The target is the CTCK (C-terminal cystine knot) domain of mouse Slit homolog 3 protein. The site lies mostly on its strands, where a hydrophobic patch sits beside exposed backbone and a group of positively charged side chains.

Target sequence: CMGEIVREAIRRQKDYASCATASKVPIMECRGGCGSQCCQPIRSKRRKYVFQCTDGSSFVEEVERHLECGCRACS

Starting design, an 85-residue helical minibinder: GAKAAAFMEAAYRIMESVRRALLRRLDREGLSDEARRRIRQTLNTRFIEIWEDMPGRTEGMLKAARAGSAELKRLFDEELRRAKA

In silico complex, binder last:
Amino acid sequence: CMGEIVREAIRRQKDYASCATASKVPIMECRGGCGSQCCQPIRSKRRKYVFQCTDGSSFVEEVERHLECGCRACS
Amino acid sequence: GAKAAAFMEAAYRIMESVRRALLRRLDREGLSDEARRRIRQTLNTRFIEIWEDMPGRTEGMLKAARAGSAELKRLFDEELRRAKA
């Protein structure tokens, strides 16, 4: 189990619009085996991002940013 | 704008290039699989933390990327030393 970095925009779906951060950001993805457990985020930090939407609107939302992966019981 | 996006891209490439070089060095150190995974995870965690705290101003981003790269190198050297002790 290990955190790998991929680069993608953070996305949100609203009722009538698709929204995303203006730029791609590094995202931690938890990958690898854990036997009978699950490889999942175990530490995170919240940070504000501006989202821009297809209808021309924008908003600010706090996003949970994963910092570390570990083996934990699967939910 | 377009200038800000270019500086963000250059800053990311600087830090990512250093991260990849350090991970390549790690593979050559002859450590156990557990030590290699631990150091890789530590380095990737710190990369995200540094990036998330980086200033958004175009003039300062390249300086911040160089400082972040130096921090990754310092952290790697420390973790490698601990793994070999």

The structures and binding effects described here are plausible, but all are computed rather than measured.

Binder helix 2 lies across target I5, P26 and L67 and presents acidic side chains to target R43, K45, R47 and R65, while helix 1 reaches target R7. Each mutant is made from, and compared with, the baseline: the best design so far. Residues belong to the binder unless marked as the target's.

## Mutant 1

E52 forms salt bridges with target R47 and R65, D53 pairs with target K45, and M8 grazes target R7 and S23. What does M8Q+E52K+D53W do?

Result: The modelled interaction gets far weaker, and no reliable bound arrangement emerges. Removing both acids and placing a lysine opposite basic residues probably turns attraction into repulsion, though the substitutions are not separated here.

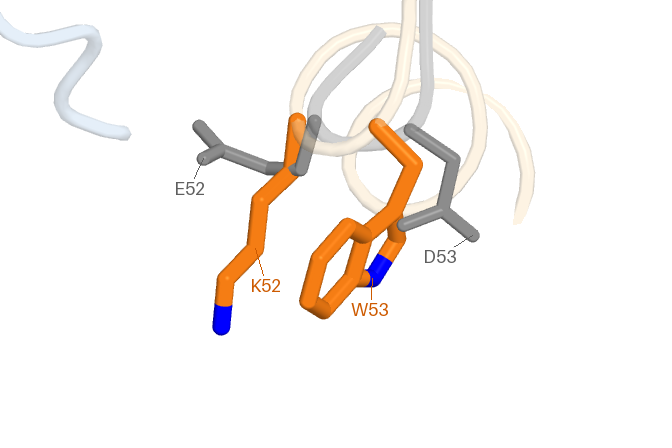
E52K+D53W with the old binder laid onto the new pose; old side chains are gray, new ones orange, and target residues, where drawn, blue. Here and below, any dashes link polar atoms that lie close in one sampled model; the discussion ignores those that don't recur across predictions.

## Mutant 2

On helix 2, E49 forms a salt bridge with target R43 and rests against target L67. How does E49Y fare?

Result: This mutant is expected to be a weaker binder. The tyrosine still meets target L67 but cannot supply the salt bridge, a likely cost. E52 also loses its backbone hydrogen bond to target R47, and the like-charged R57 comes near that arginine.

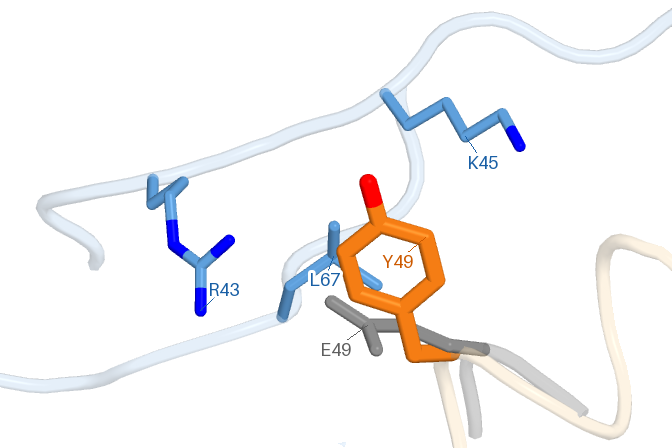
E49Y with target R43, K45 and L67.

## Mutant 3

I48 sits against target I5, P26 and L67, whereas A10 and M15 on helix 1 make no lasting contact. What follows from A10K+M15A+I48L?

Result: The modelled interaction gets weaker. L48 keeps target P26 and L67 but misses target I5, and F47 leaves target P26. Leucine's different branching may fit the patch less well, although the helix 1 substitutions could contribute.

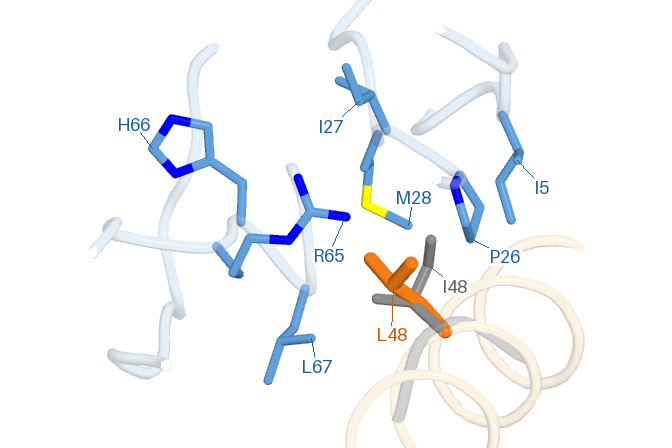
I48L among target I5, P26, I27, M28 and L67.

## Mutant 4

Y12 lies on target R7 and P26, W51 also covers that proline, and Q41 hydrogen-bonds to the target G3 backbone while touching target E68. What happens with Y12W+Q41I+W51I?

Result: A weaker binder is expected. The new side chains keep their packing partners, but isoleucine cannot make glutamine's hydrogen bond. The binder shifts and N44 also releases target G3, losses that new bonds from R37 apparently do not repay.

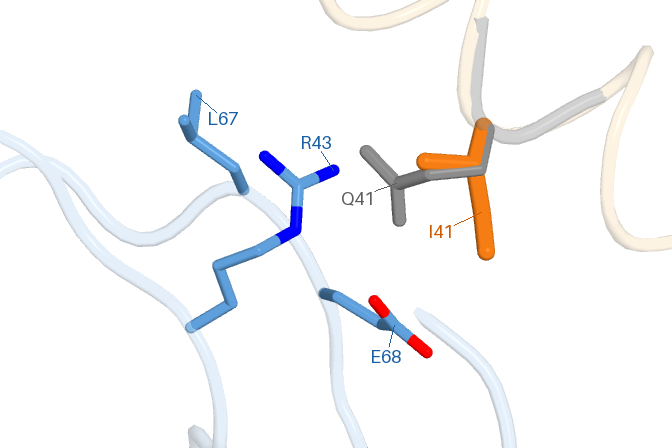
Q41I near target R43, L67 and E68, with the old binder laid onto the new pose.

## Mutant 5

R40 touches target M2, N44 hydrogen-bonds to the target G3 backbone and meets target I5, and E49 pairs with target R43. What is the effect of R40V+N44F+E49Q?

Result: The modelled interaction becomes far weaker, leaving the binder's placement uncertain. Phenylalanine's ring cannot replace the hydrogen bond and glutamine has no charge, so polar anchors at separate points along helix 2 probably go together.

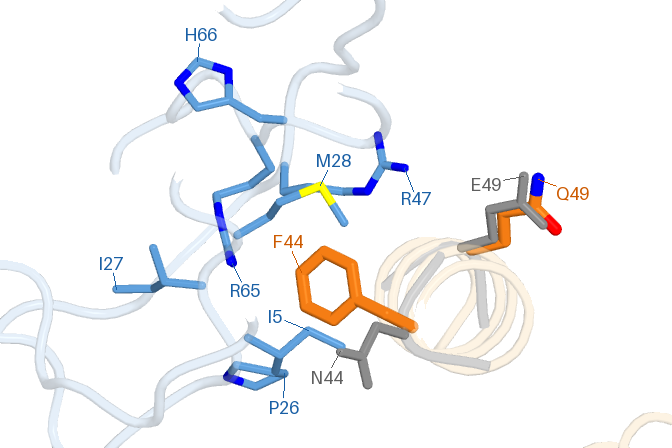
N44F+E49Q near target I5, P26, R47 and R65, with the old binder overlaid on the new pose.

## Mutant 6

T45 touches target L67 and hydrogen-bonds to its backbone, while E52 and D53 pair with the target's basic group. How does T45R+E52S+D53W compare?

Result: It is expected to be a far weaker binder. R45 moves to target E68, S52 holds only target R47, and W53 leans on target K45. E49 also loses target R43. Giving up these salt bridges along with the backbone bond plausibly explains the drop.

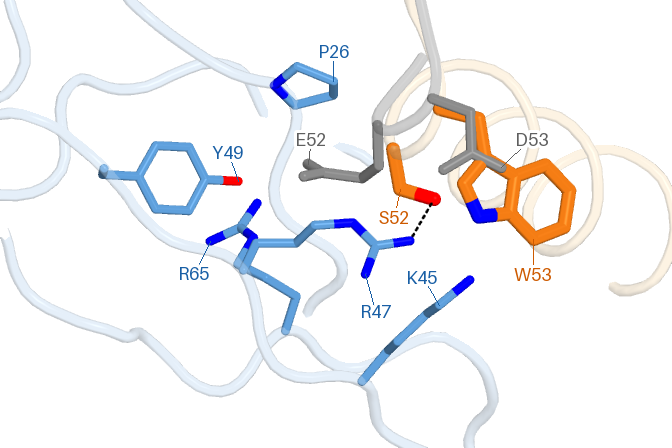
E52S+D53W with target K45, R47, Y49 and R65.

## Mutant 7

In the loop after helix 2, M54 brushes target R47. Neither R57 in that loop nor R66 on helix 3 has a steady partner. What does M54P+R57S+R66K change?

Result: The modelled interaction stays about the same. None of the new residues engages the target, suggesting tolerant positions. D53 loses its salt bridge to target K45, while R40 gains one to target E4.

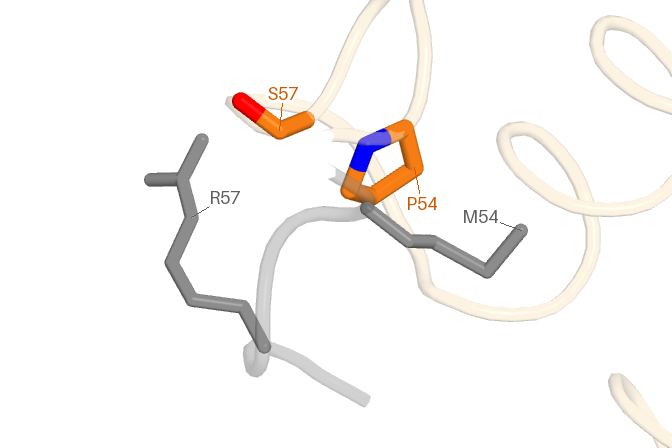
The substitutions M54P+R57S.

## Mutant 8

Y12 and W51 both cover target P26, Y12 also meets target R7, and R40 rests on target M2. What comes of Y12R+R40M+W51Q?

Result: A far weaker binder is expected. M40 and Q51 keep their partners, but R12 loses the tyrosine's packing and lies near the positive target R47. T45 also lets go of target L67. Repulsion and reduced aromatic cover are both plausible causes.

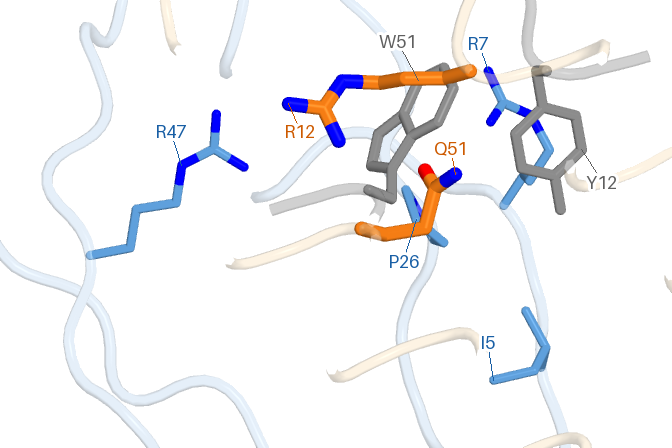
Y12R+W51Q with target I5, R7, P26 and R47.

## Mutant 9

D53, at the end of helix 2, forms a salt bridge with target K45. What does D53Q do alone?

Result: The modelled interaction is essentially unchanged. Q53 only skims target K45 and R47, while the W51 backbone gains a hydrogen bond to target R47. This acid seems dispensable, so its lost charge alone is unlikely to explain mutants 1 and 6.

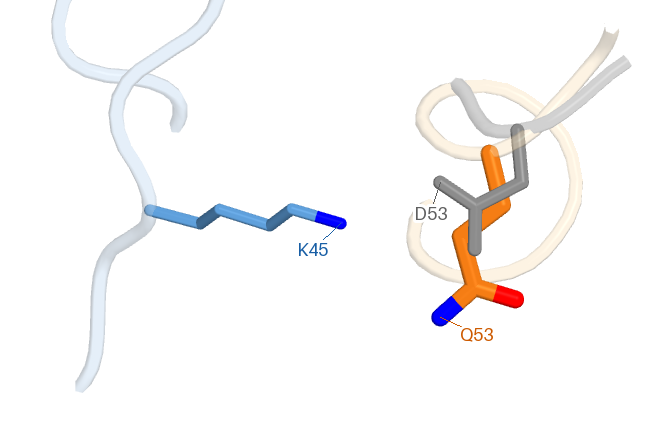
D53Q beside target K45.

## Mutant 10

N44 bonds to the target G3 backbone, I48 contacts target I5, P26 and L67, and W51 lies on target P26. How does N44M+I48S+W51F fare?

Result: The modelled interaction gets far weaker, with no dependable placement of the binder. A small, polar serine probably leaves the hydrophobic patch poorly covered, and methionine lacks asparagine's hydrogen-bond donor. The share of each substitution is unknown.

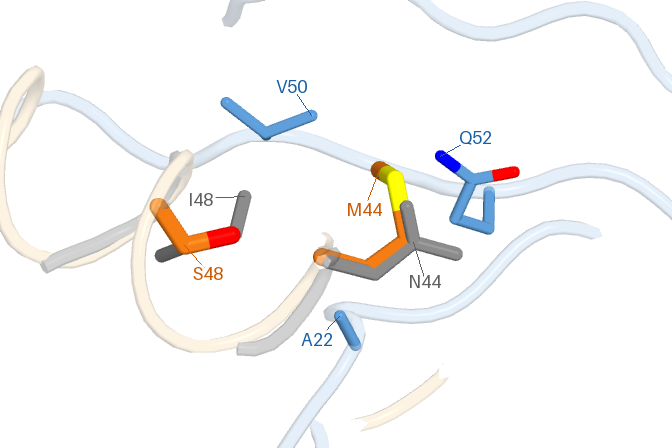
N44M+I48S near target A22, V50 and Q52, with the old binder laid onto the new pose.

## Mutant 11

E9 on helix 1 pairs with target R7, T45 bonds to the target L67 backbone, and W51 covers target P26. What about E9W+T45M+W51L?

Result: This is expected to be a far weaker binder, and its contacts cannot be assigned with confidence. Removing an acid, a hydroxyl and a broad ring may loosen several parts of the interface at once.

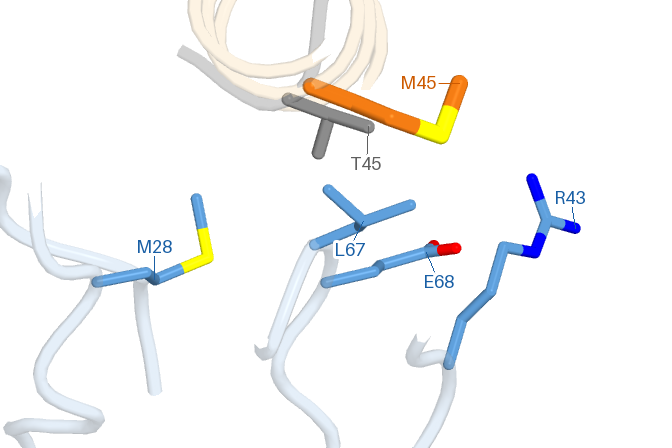
T45M with target M28, R43, L67 and E68.

## Mutant 12

The baseline is still the starting design, where E52 forms salt bridges with target R47 and R65 and hydrogen-bonds to target Y49. What does shortening it with E52D do?

Result: The modelled interaction gets stronger, and E52D enters the baseline. D52 keeps the bonds to target R65 and Y49 but now only rests against target R47. I48 gains target I27, while D53 loses target K45. The shorter acid may let the helix settle better while preserving the charge.

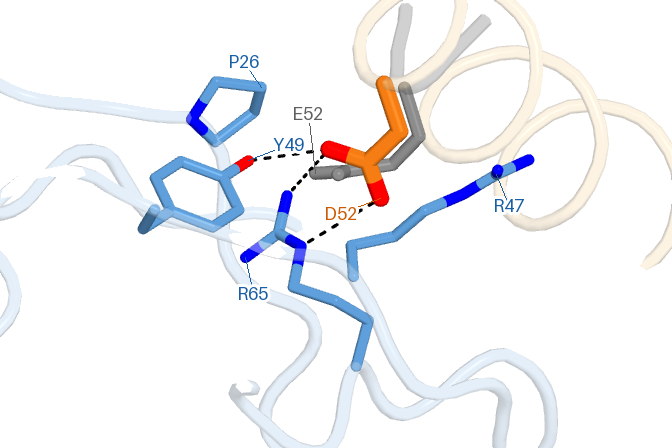
E52D with target P26, R47, Y49 and R65.

## Mutant 13

M8 now rests on target S23, while loop residues G1 and L31 have no regular target contact. What follows from G1N+M8H+L31I?

Result: It is expected to bind about as well, and the baseline stays. H8 only grazes target R7 and S23, which suggests that methionine's contact at this edge adds little.

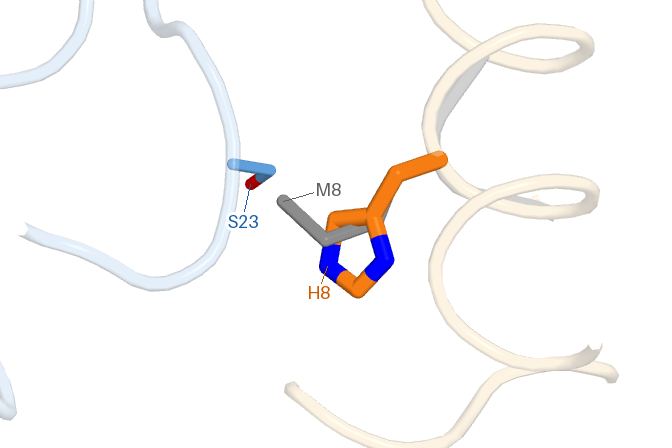
M8H beside target S23.

## Mutant 14

R40 lies against target M2, N44 meets target I5 and the target G3 backbone, and R57 has no steady partner. How does R40E+N44K+R57P compare?

Result: A stronger binder is expected, and all three substitutions carry forward. K44 retains asparagine's contacts and adds a salt bridge to target E4. E40 still touches target M2, P57 stays clear, and Q41 regains its bond to target G3. The added charge pair is a likely contributor, though no mutant isolates it.

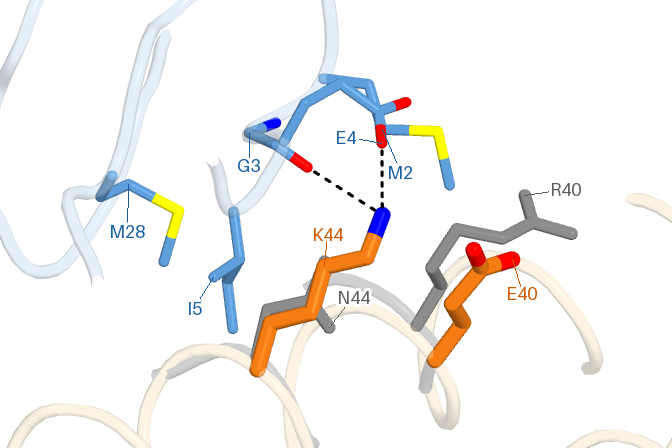
R40E+N44K with target M2, G3, E4 and I5.

## Mutant 15

E9 pairs with target R7, Q41 touches target M2 and bonds to target G3, and I48 sits among target I5, P26, I27 and L67. What does E9W+Q41Y+I48M do?

Result: The modelled interaction gets far weaker. W9 touches target R7 without a salt bridge, Y41 turns to target E68 and C69, and M48 additionally reaches target M28. However, T45 and E49 both leave target L67. The new contacts apparently cannot make up for the lost anchors.

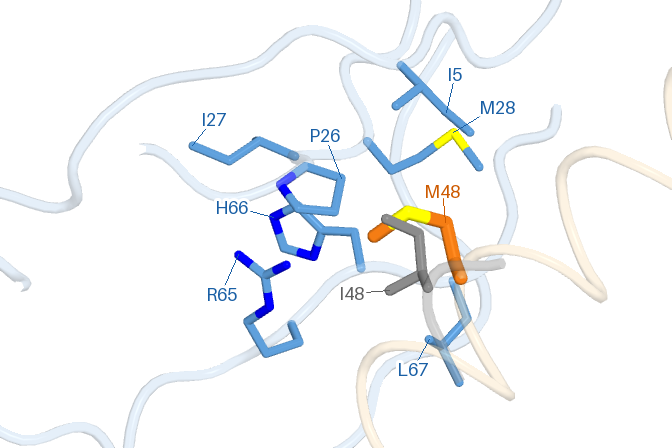
I48M among target I5, P26, I27, M28 and L67.

## Mutant 16

On helix 1, M8 meets target S23 and R19 just reaches target I5. Q41 contacts target M2 and hydrogen-bonds to target G3. What happens with M8V+R19L+Q41M?

Result: This is expected to be a slightly stronger binder, and it becomes the baseline. M41 gives up the hydrogen bond but spreads across target M2, G3, E68 and C69, while V8 and L19 make only glancing contact. Methionine's flexible packing may account for the small gain, although it is not tested alone.

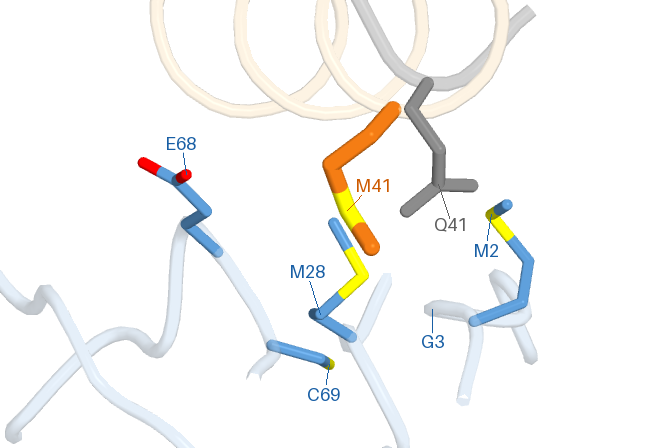
Q41M with target M2, G3, M28, E68 and C69.

## Mutant 17

R37, early in helix 2, leans on target M2. What is the effect of R37W?

Result: The modelled interaction hardly changes, and the substitution is not kept. W37 still meets target M2 and adds a hydrogen bond to the target C1 backbone, but M41 loses target G3 and C69. These changes may cancel.

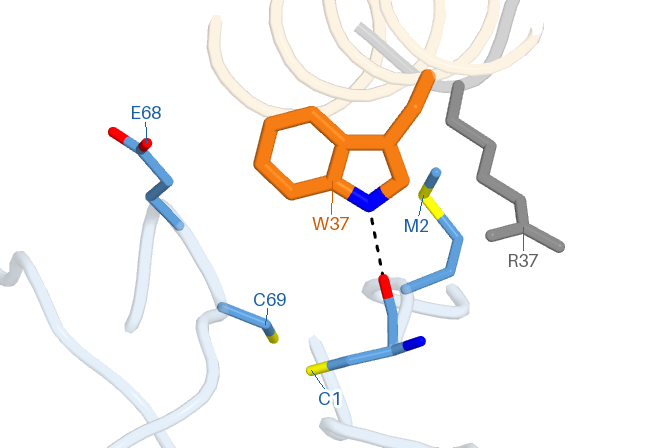
R37W with target C1, M2, E68 and C69.

## Mutant 18

D27 on helix 1 has no lasting contact with the target. How does D27E fare?

Result: About the same binding is expected, so the baseline stands. E27 likewise stays off the interface. D53 loses a salt bridge with target R47, a distant change that the contacts do not explain.

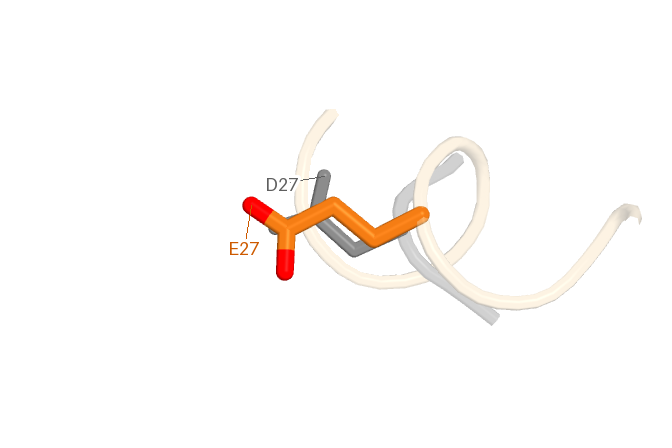
The substitution D27E.

## The best design

The best design carries M8V+R19L+R40E+Q41M+N44K+E52D+R57P. It is expected to be a far stronger binder than the starting design, and its interface is predicted with confidence.

Final sequence: GAKAAAFVEAAYRIMESVLRALLRRLDREGLSDEARRRIEMTLKTRFIEIWDDMPGPTEGMLKAARAGSAELKRLFDEELRRAKA

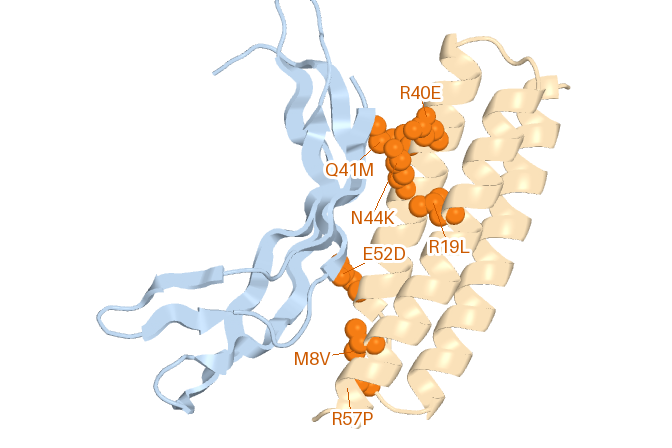
The final complex, with the target pale blue, the binder pale orange and side chains that differ from the start as orange spheres.

## What does this target want from a binder?

The predictions favor a helix with a hydrophobic middle: F47, I48 and W51 over the patch around target I5, P26 and L67, supported by the aromatic Y12. Every mutant altering position 12, 48 or 51 is expected to bind more weakly, though each carries other substitutions too.

Around that middle, they favor side chains that hydrogen-bond to exposed backbone, with T45 at target L67 and K44 at target G3. The lysine also pairs with target E4, and a flexible methionine appears to suit position 41. Acids are preferred opposite the target's arginines: E9 at target R7, E49 at target R43 and the short D52 at target R65, the only gain traced to a single substitution.

The predictions argue against positive charge at 12 or 52, a small polar residue at 48, and bulky replacements that sacrifice the backbone bonds at 44 or 45. Positions 8, 27 and 37, the charge at 53 and the loop positions tried appear more forgiving.